# Antibody Fv design against bacterial ribonuclease P protein

The target is the protein component of bacterial ribonuclease P.

Target sequence: MLPRSHRLNKKQDIEKVFRFGRSVYVGNLGLRLAPNKLPVSRFTVVVSLKVSKKAVERNRLKRRLREILRQEIMPAVKNGIDGLILTQKPLLELSFDELKQQTITLFKKARLI

Starting Fv, with heavy (HC) and light (LC) chains each numbered sequentially: VH: QVQLVQSGAEVKKPGSSVKVSCKASGGTFSLLLISWVRQAPGQGLEWMGWIIVILGMTNYAQKFQGRVIITADESSNTAYMELNSLKSEDTAVYYCAKHLGFGPGDSPDNTTTGMDIWGQGTMVTVSS VL: DIVLTQTPLSLPVSLGDQASISCRSSQSLLKSDEYSFLHWYLQKPGQSPKLLIYKISNRLSGVPDRFSGSGSGTDFTLKISRVEAEDLGVYFCSQEVAGSPITFGAGTKLELK

Modelled complex:
């Protein structure tokens, strides 16, 4: 679970990232990002009903991605960025290690680590 | 290449409501930002509001606040605009339009600004 | 709301002429960090509007290079270097700024003399 200061959760902030940010993709994983004016970077993981109708499956994917963010991304990520982690259904079939590697590749492609 | 296909023309009485559909194909519906824009006969364009589909987040023009409801159904890839308490001044063509977007195979700009794909329009006539 | 004033409202031309259409905003569009969000659309008779230029000067893919957009602050211009028959119709400018509703100019009808 991400620390509170690193959670992107206000509707106004999420809307701004969605409207004015840029996107990077690796497979079925996406990152929409924009600068913020804070000393830290903040993220939210988005898993829609289109990914799974089962709340258990959606929540599992969210937990796995948040853990990967905490373990691998947050220690090295550039500060001052707000980001939306976008997901598609095929991610449900990945192992934790496969999801981790795609997440690391995504953040390197975005030039954030 | 996203396509937007709207429901057919409607004739309504004053005081009633209309719900126009906008079915998307050829892209990832959940990643769309969809606006509704209307055009009265012989007039210009008027923005009504939008929805960010994956978030279910809406924003409405002040003029329509309280009368318009914009929704999306991800299971059918369809956005809806409902306009309540219709008046003769609401006679117009109603368009849905997706904003220039992002996602696999979307715009190389990767920004959600400007409406690049429009539906064919739905004529709504309000008369006694 | 930000008001966009287009001039002229009607622009008679001959094929091959250069055309210039002005859009003036009631407020500066320099509120965002990097640039103004002003767009140009063409609507041909009986058709839906079509995006031509986004973010002041960027041509959408498939838009001929005879179209160019320019401007900053409150004053914006769409130019057509040599008008062709396919260019006839009504041109609208539009703005998009965070915290404000989207608005359109009243339109400029480009028509044959």
């Amino acid at each position: 679970m991400l620390p509170r200061s690193h959670r992107l959760n206000k509707k106004q902030d999420i809307e701004k990232v969605f409207r004015f940010g840029r996107s990077v993709y690796v497979g079925n994983l996406g990152l929409r990002l924009a600068p913020n004016k804070l000393p830290v970077s903040r993220f939210t993981v988005v898993v829609s009903l289109k990914v799974s109708k089962k709340a258990v499956e959606r929540n599992r994917l969210k937990r796995r991605l948040r853990e990967i963010l905490r373990q691998e991304i947050m220690p090295a990520v550039k500060n001052g960025i707000d980001g939306l982690i976008l997901t598609q259904k095929p991610l449900l079939e990945l192992s934790f290690d496969e999801l981790k590697q795609q997440t690391i590749t995504l953040f390197k492609k975005a030039r954030l680590i | 290449q996203v396509q937007l296909v709207q429901s057919g023309a409607e004739v309504k009485k004053p005081g009633s409501s209309v719900k126009v559909s906008c079915k998307a194909s050829g892209g990832t519906f959940s990643l769309l930002l969809i606006s509704w824009v209307r055009q009265a006969p012989g007039q210009g364009l008027e923005w009504m509001g939008w929805i960010i589909v994956i978030l279910g987040m809406t924003n409405y023009a002040q003029k329509f606040q309280g009368r318009v409801i914009i929704t999306a159904d991800e299971s059918s890839n369809t956005a809806y605009m409902e306009l309540n308490s219709l008046k003769s001044e609401d006679t117009a063509v109603y368009y849905c339009a997706k904003h220039l977007g992002f996602g696999p195979g979307d715009s190389p700009d990767n920004t959600t600004t400007g409406m690049d794909i429009w539906g064919q329009g739905t004529m709504v006539t309000v008369s006694s | 709301d930000i008001v966009l004033t287009q001039t002229p409202l009607s622009l008679p031309v001959s094929l091959g002429d250069q055309a210039s259409i002005s859009c003036r905003s009631s407020q500066s569009l320099l509120k965002s960090d990097e640039y103004s969000f002003l767009h140009w659309y063409l609507q041909k008779p009986g058709q839906s509007p079509k995006l031509l230029i986004y973010k002041i000067s960027n041509r959408l893919s498939g838009v001929p290079d005879r179209f160019s957009g320019s401007g900053s602050g409150t004053d914006f211009t769409l130019k057509i270097s040599r008008v062709e028959a396919e260019d006839l119709g009504v041109y609208f400018c539009s703005q998009e700024v965070a915290g404000s509703p989207i608005t359109f100019g009243a339109g400029t009808k480009l028509e044959l003399k």

All structures and binding effects here are computed, not measured.

## 1. HC Ile52→Gly, HC Thr111→Met, LC Val97→Asp

HC Ile52, in CDR-H2, packs against target Phe18. HC Thr111 has no steady contact, and LC Val97 grazes target Arg19. With these replacements, the binder likely ranks below the incumbent, which is the starting design.

Gly52 hardly reaches Phe18, while Met111 and Asp97 make only glancing contacts around target Phe20. Uncovering the Phe18 ring is a plausible cost, though the three effects cannot be separated.

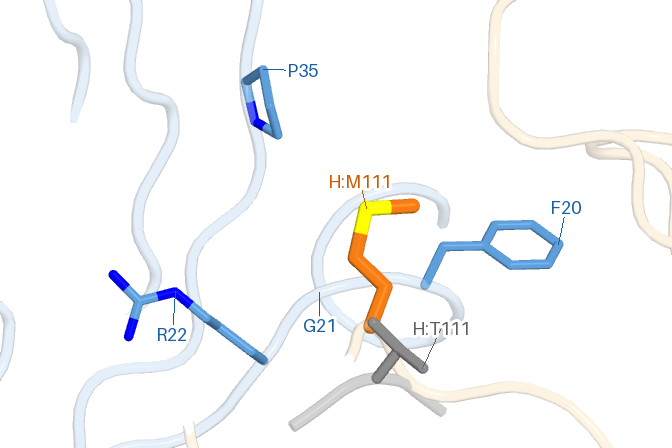
HC Thr111→Met near target Phe20, Gly21, Arg22 and Pro35, with the old binder laid onto the new pose, the old side chain gray, the new one orange and target residues blue. Each close-up shows one of several predicted models, with close polar atoms joined by dashes; some don't hold up in repeat predictions, and the text doesn't count them.

## 2. HC Leu31→Trp, HC Ile52→Asn, HC Asn110→Ile

HC Leu31, in CDR-H1, brushes target Phe18, Tyr25 and Leu86. HC Ile52 rests on Phe18, and HC Asn110 hydrogen-bonds to the target Ser23 backbone. The prediction for this mutant: a worse binder.

Trp31 packs on target Tyr25, Leu86 and Gln88, but Ile110 cannot make the side-chain hydrogen bond. Asn52 still meets Phe18, and a polar amide may suit that ring less well than isoleucine.

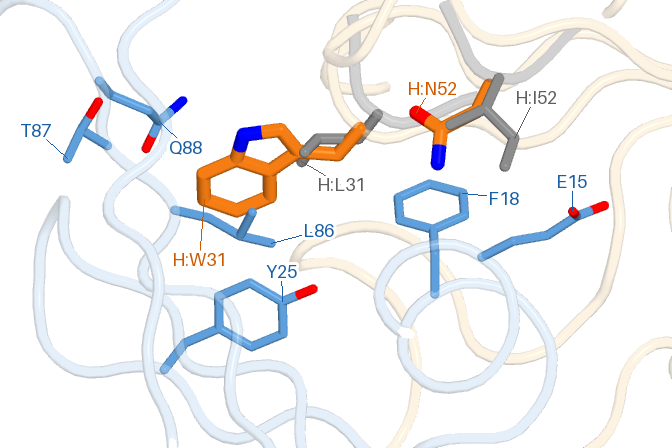
HC Leu31→Trp and HC Ile52→Asn with target Glu15, Phe18, Tyr25, Leu86, Thr87 and Gln88.

## 3. HC Leu31→Ala, HC Phe102→Tyr, LC Gly99→Asp

HC Phe102, in CDR-H3, lies against target Phe18, Ser23, Tyr25, Arg32 and Leu86. HC Leu31 skims the same patch, and LC Gly99 has no steady partner. Through these replacements, predicted affinity holds steady, and the incumbent stays.

Tyr102 keeps the packing on Phe18 and Arg32 and hydrogen-bonds to the Phe18 backbone, perhaps offsetting the contacts it loses. Ala31 falls out of contact, and Asp99 only grazes the target.

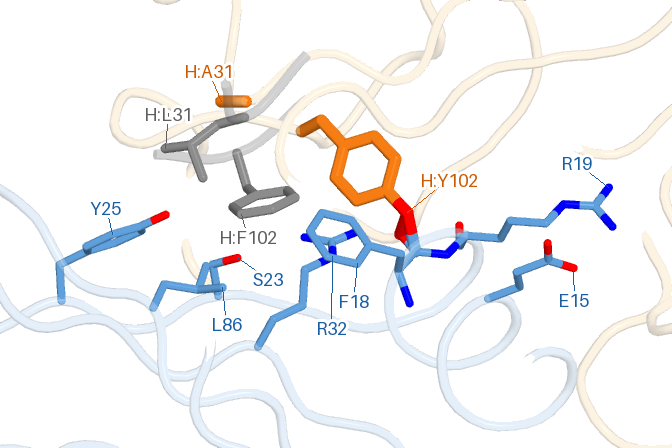
HC Phe102→Tyr and HC Leu31→Ala with target Glu15, Phe18, Arg19, Ser23, Tyr25, Arg32 and Leu86.

## 4. LC Glu96→Ser

LC Glu96, in CDR-L3, forms a salt bridge with target Arg19. On evaluation, the mutant is predicted to bind about as strongly as the incumbent, which is kept.

Ser96 gives up the bridge, while HC Thr111 gains packing on target Phe20. The ion pair may be worth little once the cost of shedding water is paid, or the new packing may compensate.

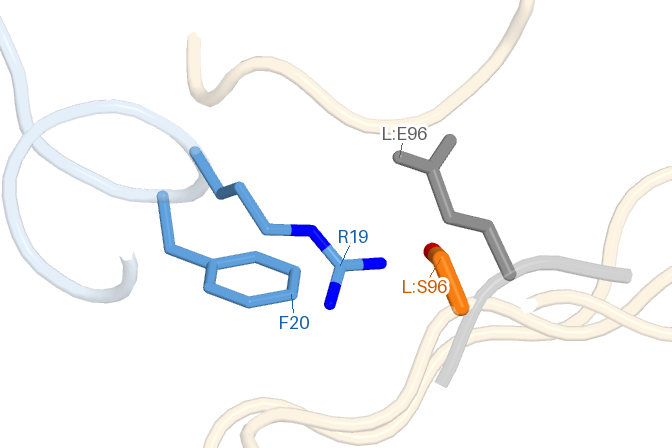
LC Glu96→Ser with target Arg19 and Phe20.

## 5. HC Gly103→Ser

HC Gly103, in CDR-H3, lightly touches target Tyr25. With serine here, the binder likely ranks alongside the incumbent, and the glycine stays.

Ser103 has no steady contact, which suggests that this position contributes little directly.

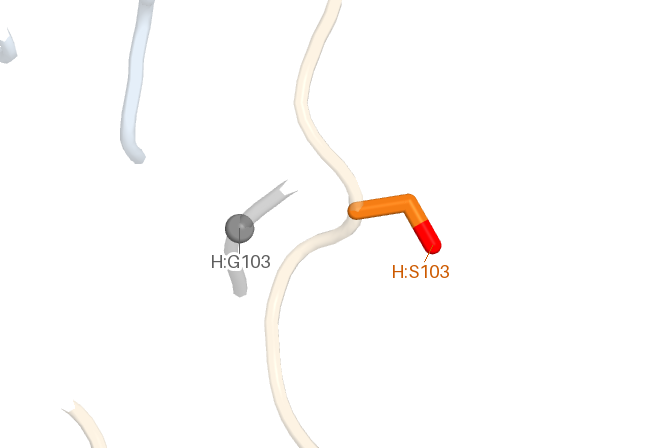
HC Gly103→Ser, with the old binder laid onto the new pose and no target residue close enough to draw.

## 6. HC Ile52→Leu

This replacement moves a branch in the HC side chain that packs on target Phe18. The computed result: a worse binder.

Leu52 still packs on Phe18, but nearby HC Met57 loses its contact with target Glu15. Every mutant lacking Ile52 has ranked lower, and this one isolates the position. Isoleucine's β-branched shape therefore seems to matter beyond its hydrophobicity.

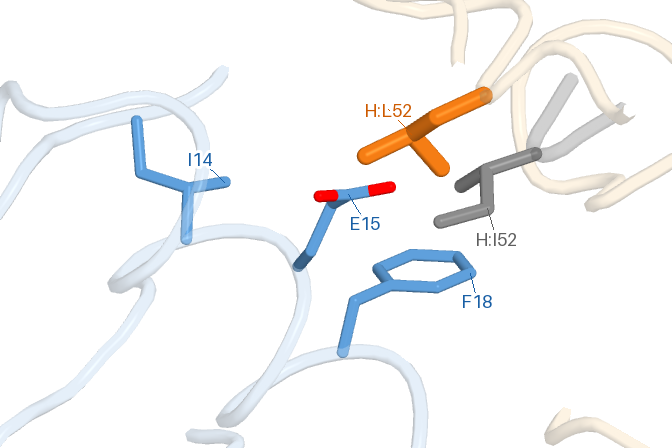
HC Ile52→Leu with target Ile14, Glu15 and Phe18.

## 7. HC Leu31→Ser

HC Leu31 sits loosely beside target Phe18, Tyr25 and Leu86. With this small polar replacement, modelled affinity holds steady, and the incumbent remains.

Ser31 just brushes Phe18, and HC Asn110 picks up packing on target Arg22. As with alanine, shrinking this residue appears to cost little, probably because the leucine was never tightly packed.

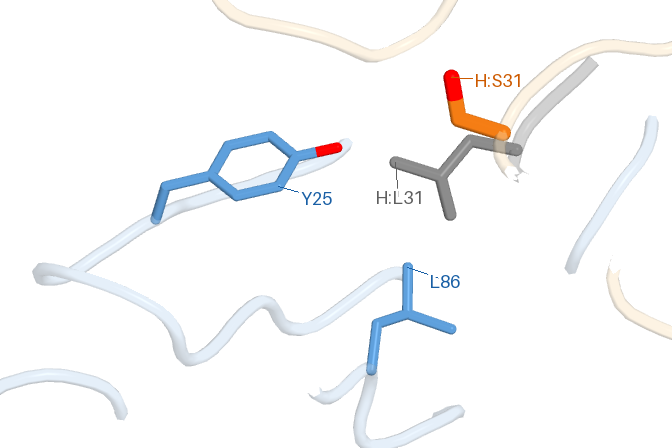
HC Leu31→Ser with target Tyr25 and Leu86.

## 8. HC Leu33→Tyr, HC Met57→Lys, LC Val97→Glu

HC Leu33 grazes target Phe18, HC Met57 packs on target Lys11 and Glu15, and LC Val97 grazes target Arg19. This mutant is predicted to bind more weakly than the incumbent.

Tyr33 packs on and hydrogen-bonds to Arg19, Lys57 forms a salt bridge with Glu15, and Glu97 remains peripheral. However, HC Phe102 loses its packing on target Phe18 and Arg32, and HC Leu55 slips off target Val46. The new polar contacts may not repay that lost packing.

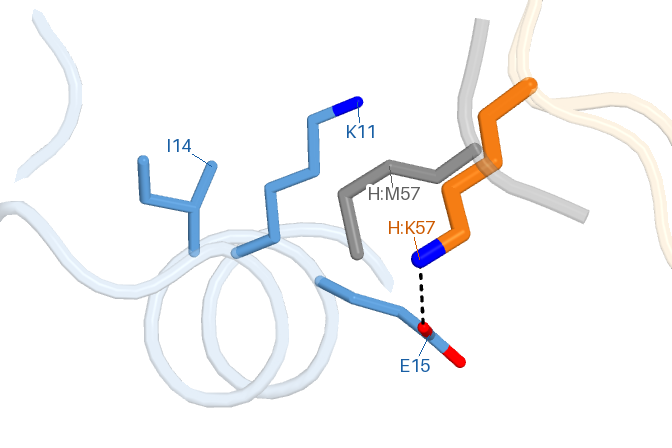
HC Met57→Lys with target Lys11, Ile14 and Glu15.

## 9. HC Leu55→Tyr, HC Asn59→Gln, HC Thr112→Trp

HC Leu55 packs on target Val46, and HC Asn59 brushes target Glu15. HC Thr112, in CDR-H3, packs on target Arg19 and hydrogen-bonds to target Arg32. With these replacements, the binder likely ranks far below the incumbent.

Tyr55 spreads across target Ile14, Phe18 and Val46, and Gln59 touches only lightly. Trp112 has no steady contact at all. An indole may be too large for the threonine's place, although this mutant does not isolate that effect.

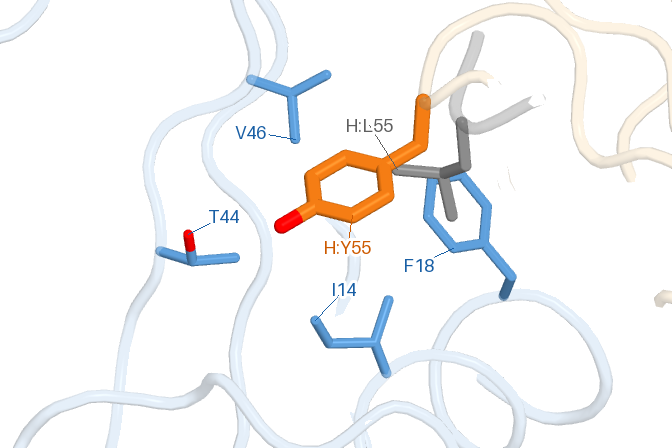
HC Leu55→Tyr with target Ile14, Phe18, Thr44 and Val46.

## 10. HC Trp50→Ala

HC Trp50, in CDR-H2, packs against Glu15 and Arg19 on the target's helix. The prediction for removing its ring: essentially no change in binding, so the incumbent stands.

Ala50 loses both contacts, while HC Asn59 gains a hydrogen bond to Glu15. That bond may compensate, or the ring may gain little from lying on flexible charged side chains.

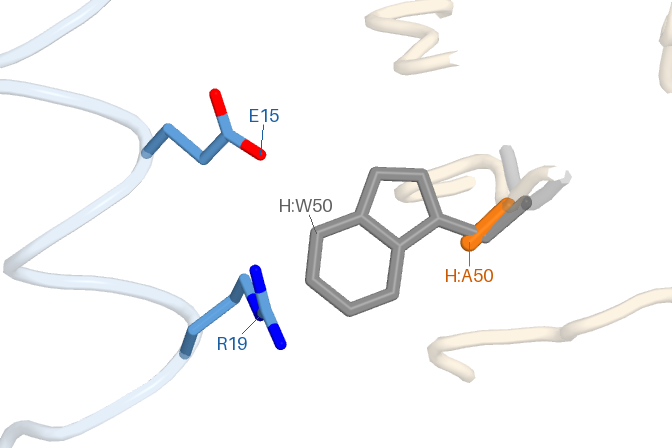
HC Trp50→Ala with target Glu15 and Arg19.

## 11. HC Asn59→Lys, HC Asn110→Leu, LC Gly99→Ile

HC Asn59 lies near target Glu15, HC Asn110 bonds to the target Ser23 backbone, and LC Gly99 has no steady contact. Through these replacements, expected affinity holds steady, and none is carried forward.

Lys59 forms a salt bridge with Glu15 but approaches the like charge of target Arg19, so the effects may cancel. Ile99 finds no partner. Leu110 gives up the hydrogen bond, which thus seems dispensable.

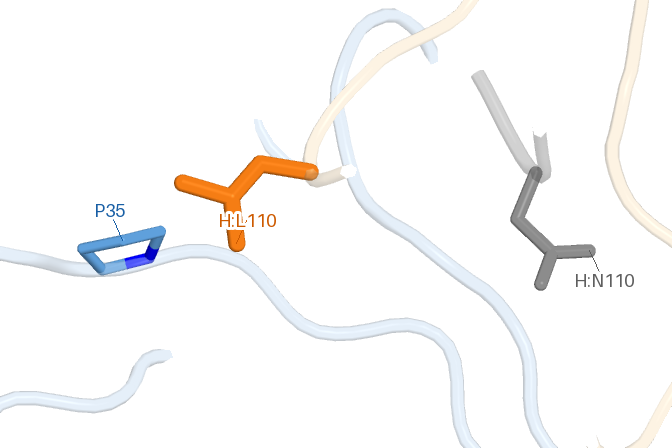
HC Asn110→Leu near target Pro35, with the old binder laid onto the new pose.

## 12. LC Ala98→Pro

LC Ala98, in CDR-L3, packs on target Phe20. The proline mutant is predicted to bind more strongly than the incumbent and takes its place.

Pro98 keeps the Phe20 contact. HC Asn110 gains packing on target Arg22, but that also occurs in neutral and weaker mutants, so the contacts alone do not explain the gain. Proline may stiffen the loop in a suitable shape while offering its ring to the aromatic face.

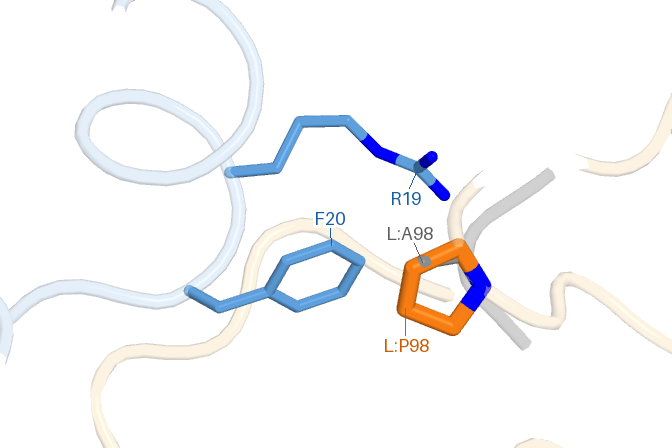
LC Ala98→Pro with target Arg19 and Phe20.

## 13. HC Leu31→Gln, HC Phe102→Lys, LC Glu96→Arg

In the Pro98 incumbent, HC Leu31 grazes target Phe18, HC Phe102 packs on target Phe18, Arg32 and Leu86, and LC Glu96 pairs with target Arg19. With these replacements, the binder likely ranks far below the incumbent.

Gln31 hydrogen-bonds to Arg32, but Lys102 has no steady contact, and HC Leu55 loses its packing on target Ile14 and Phe18. Arg96 forms a salt bridge with target Glu15 while sitting close to Arg19. Losing the aromatic ring and bringing positive charges to a basic surface are both plausible causes.

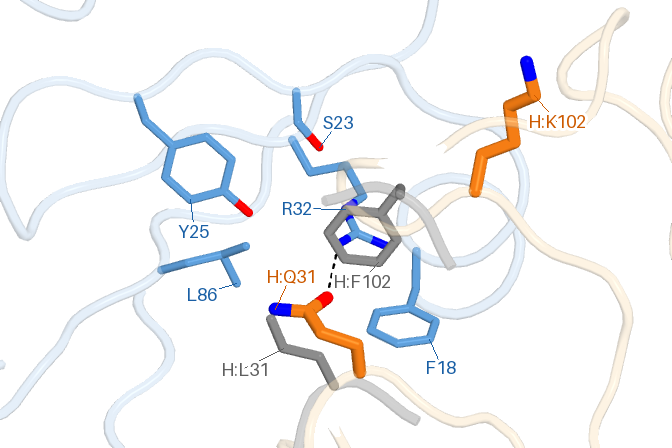
HC Phe102→Lys and HC Leu31→Gln with target Phe18, Ser23, Tyr25, Arg32 and Leu86.

## 14. HC Thr112→Val, LC Phe37→Tyr, LC Gly99→Asn

HC Thr112 now packs on target Arg19 and hydrogen-bonds to its backbone. LC Phe37, in CDR-L1, rests on target Phe20, and LC Gly99 has no steady partner. The computed result: a better binder, which becomes the incumbent.

Val112 keeps backbone hydrogen bonding with Arg19 and adds packing on target Phe18. Tyr37 stays on Phe20, Asn99 reaches target Gln12, and HC framework Glu74 gains contacts with target Ser48 and Lys50. Valine has threonine's shape with a methyl in place of the hydroxyl, which may suit Phe18, but the credit belongs to the set.

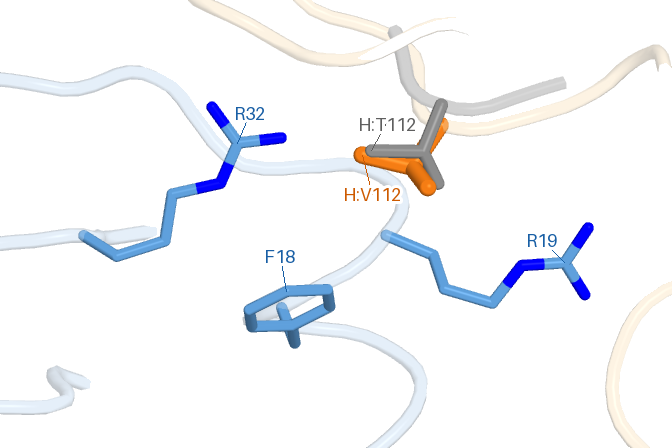
HC Thr112→Val with target Phe18, Arg19 and Arg32.

## 15. HC Thr113→Leu

HC Thr113, next to Val112 in CDR-H3, only brushes target Arg19. With leucine here, predicted affinity falls, and the threonine is retained.

Leu113 packs on target Phe20, but HC Val112 loses one of its hydrogen bonds to Arg19. The larger side chain may gain its contact by shifting the loop out of its preferred position.

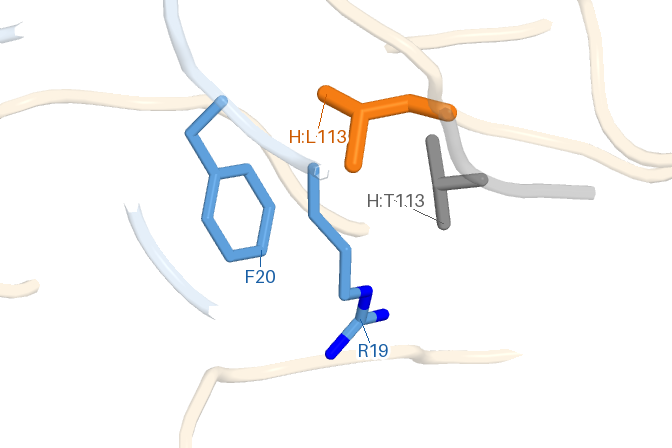
HC Thr113→Leu with target Arg19 and Phe20.

## The resulting design

The best design is mutant 14, carrying HC Thr112→Val and LC Phe37→Tyr, Ala98→Pro and Gly99→Asn. It is predicted to bind far better than the starting Fv, with a confidently modelled interface.

Final sequence: VH: QVQLVQSGAEVKKPGSSVKVSCKASGGTFSLLLISWVRQAPGQGLEWMGWIIVILGMTNYAQKFQGRVIITADESSNTAYMELNSLKSEDTAVYYCAKHLGFGPGDSPDNTVTGMDIWGQGTMVTVSS VL: DIVLTQTPLSLPVSLGDQASISCRSSQSLLKSDEYSYLHWYLQKPGQSPKLLIYKISNRLSGVPDRFSGSGSGTDFTLKISRVEAEDLGVYFCSQEVPNSPITFGAGTKLELK

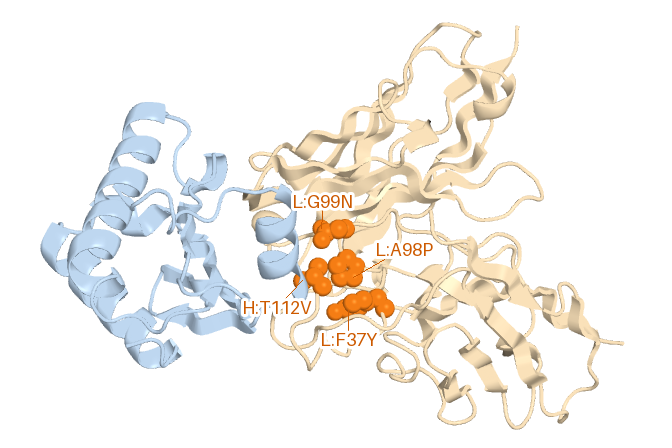
The whole final complex, with the target pale blue, the binder pale orange and side chains that differ from the start as orange spheres.

## What this target wants

The predictions favor a close fit around the target's helical Phe18, Arg19 and Phe20. At Phe18, they favor isoleucine at HC 52, an aromatic ring at HC 102 and a compact β-branched residue at HC 112, whose backbone bonds to Arg19. HC Ile54 and Leu55 extend the nonpolar contact to target Val46. At Phe20, they favor proline at LC 98, with an aromatic ring kept at LC 37.

HC Trp50, the LC Glu96 salt bridge and the HC Asn110 side chain appear less critical, and HC 31 and 103 tolerate serine.

The predictions argue against reshaping HC Ile52 or putting leucine at HC 113. On evidence from combined replacements only, they also disfavor a bulky HC 112, lysine at HC 102, arginine at LC 96 and acidic residues at LC 97. Extra salt bridges to target Glu15 never accompany a predicted gain, so preserving the existing packing and backbone bonds should come first.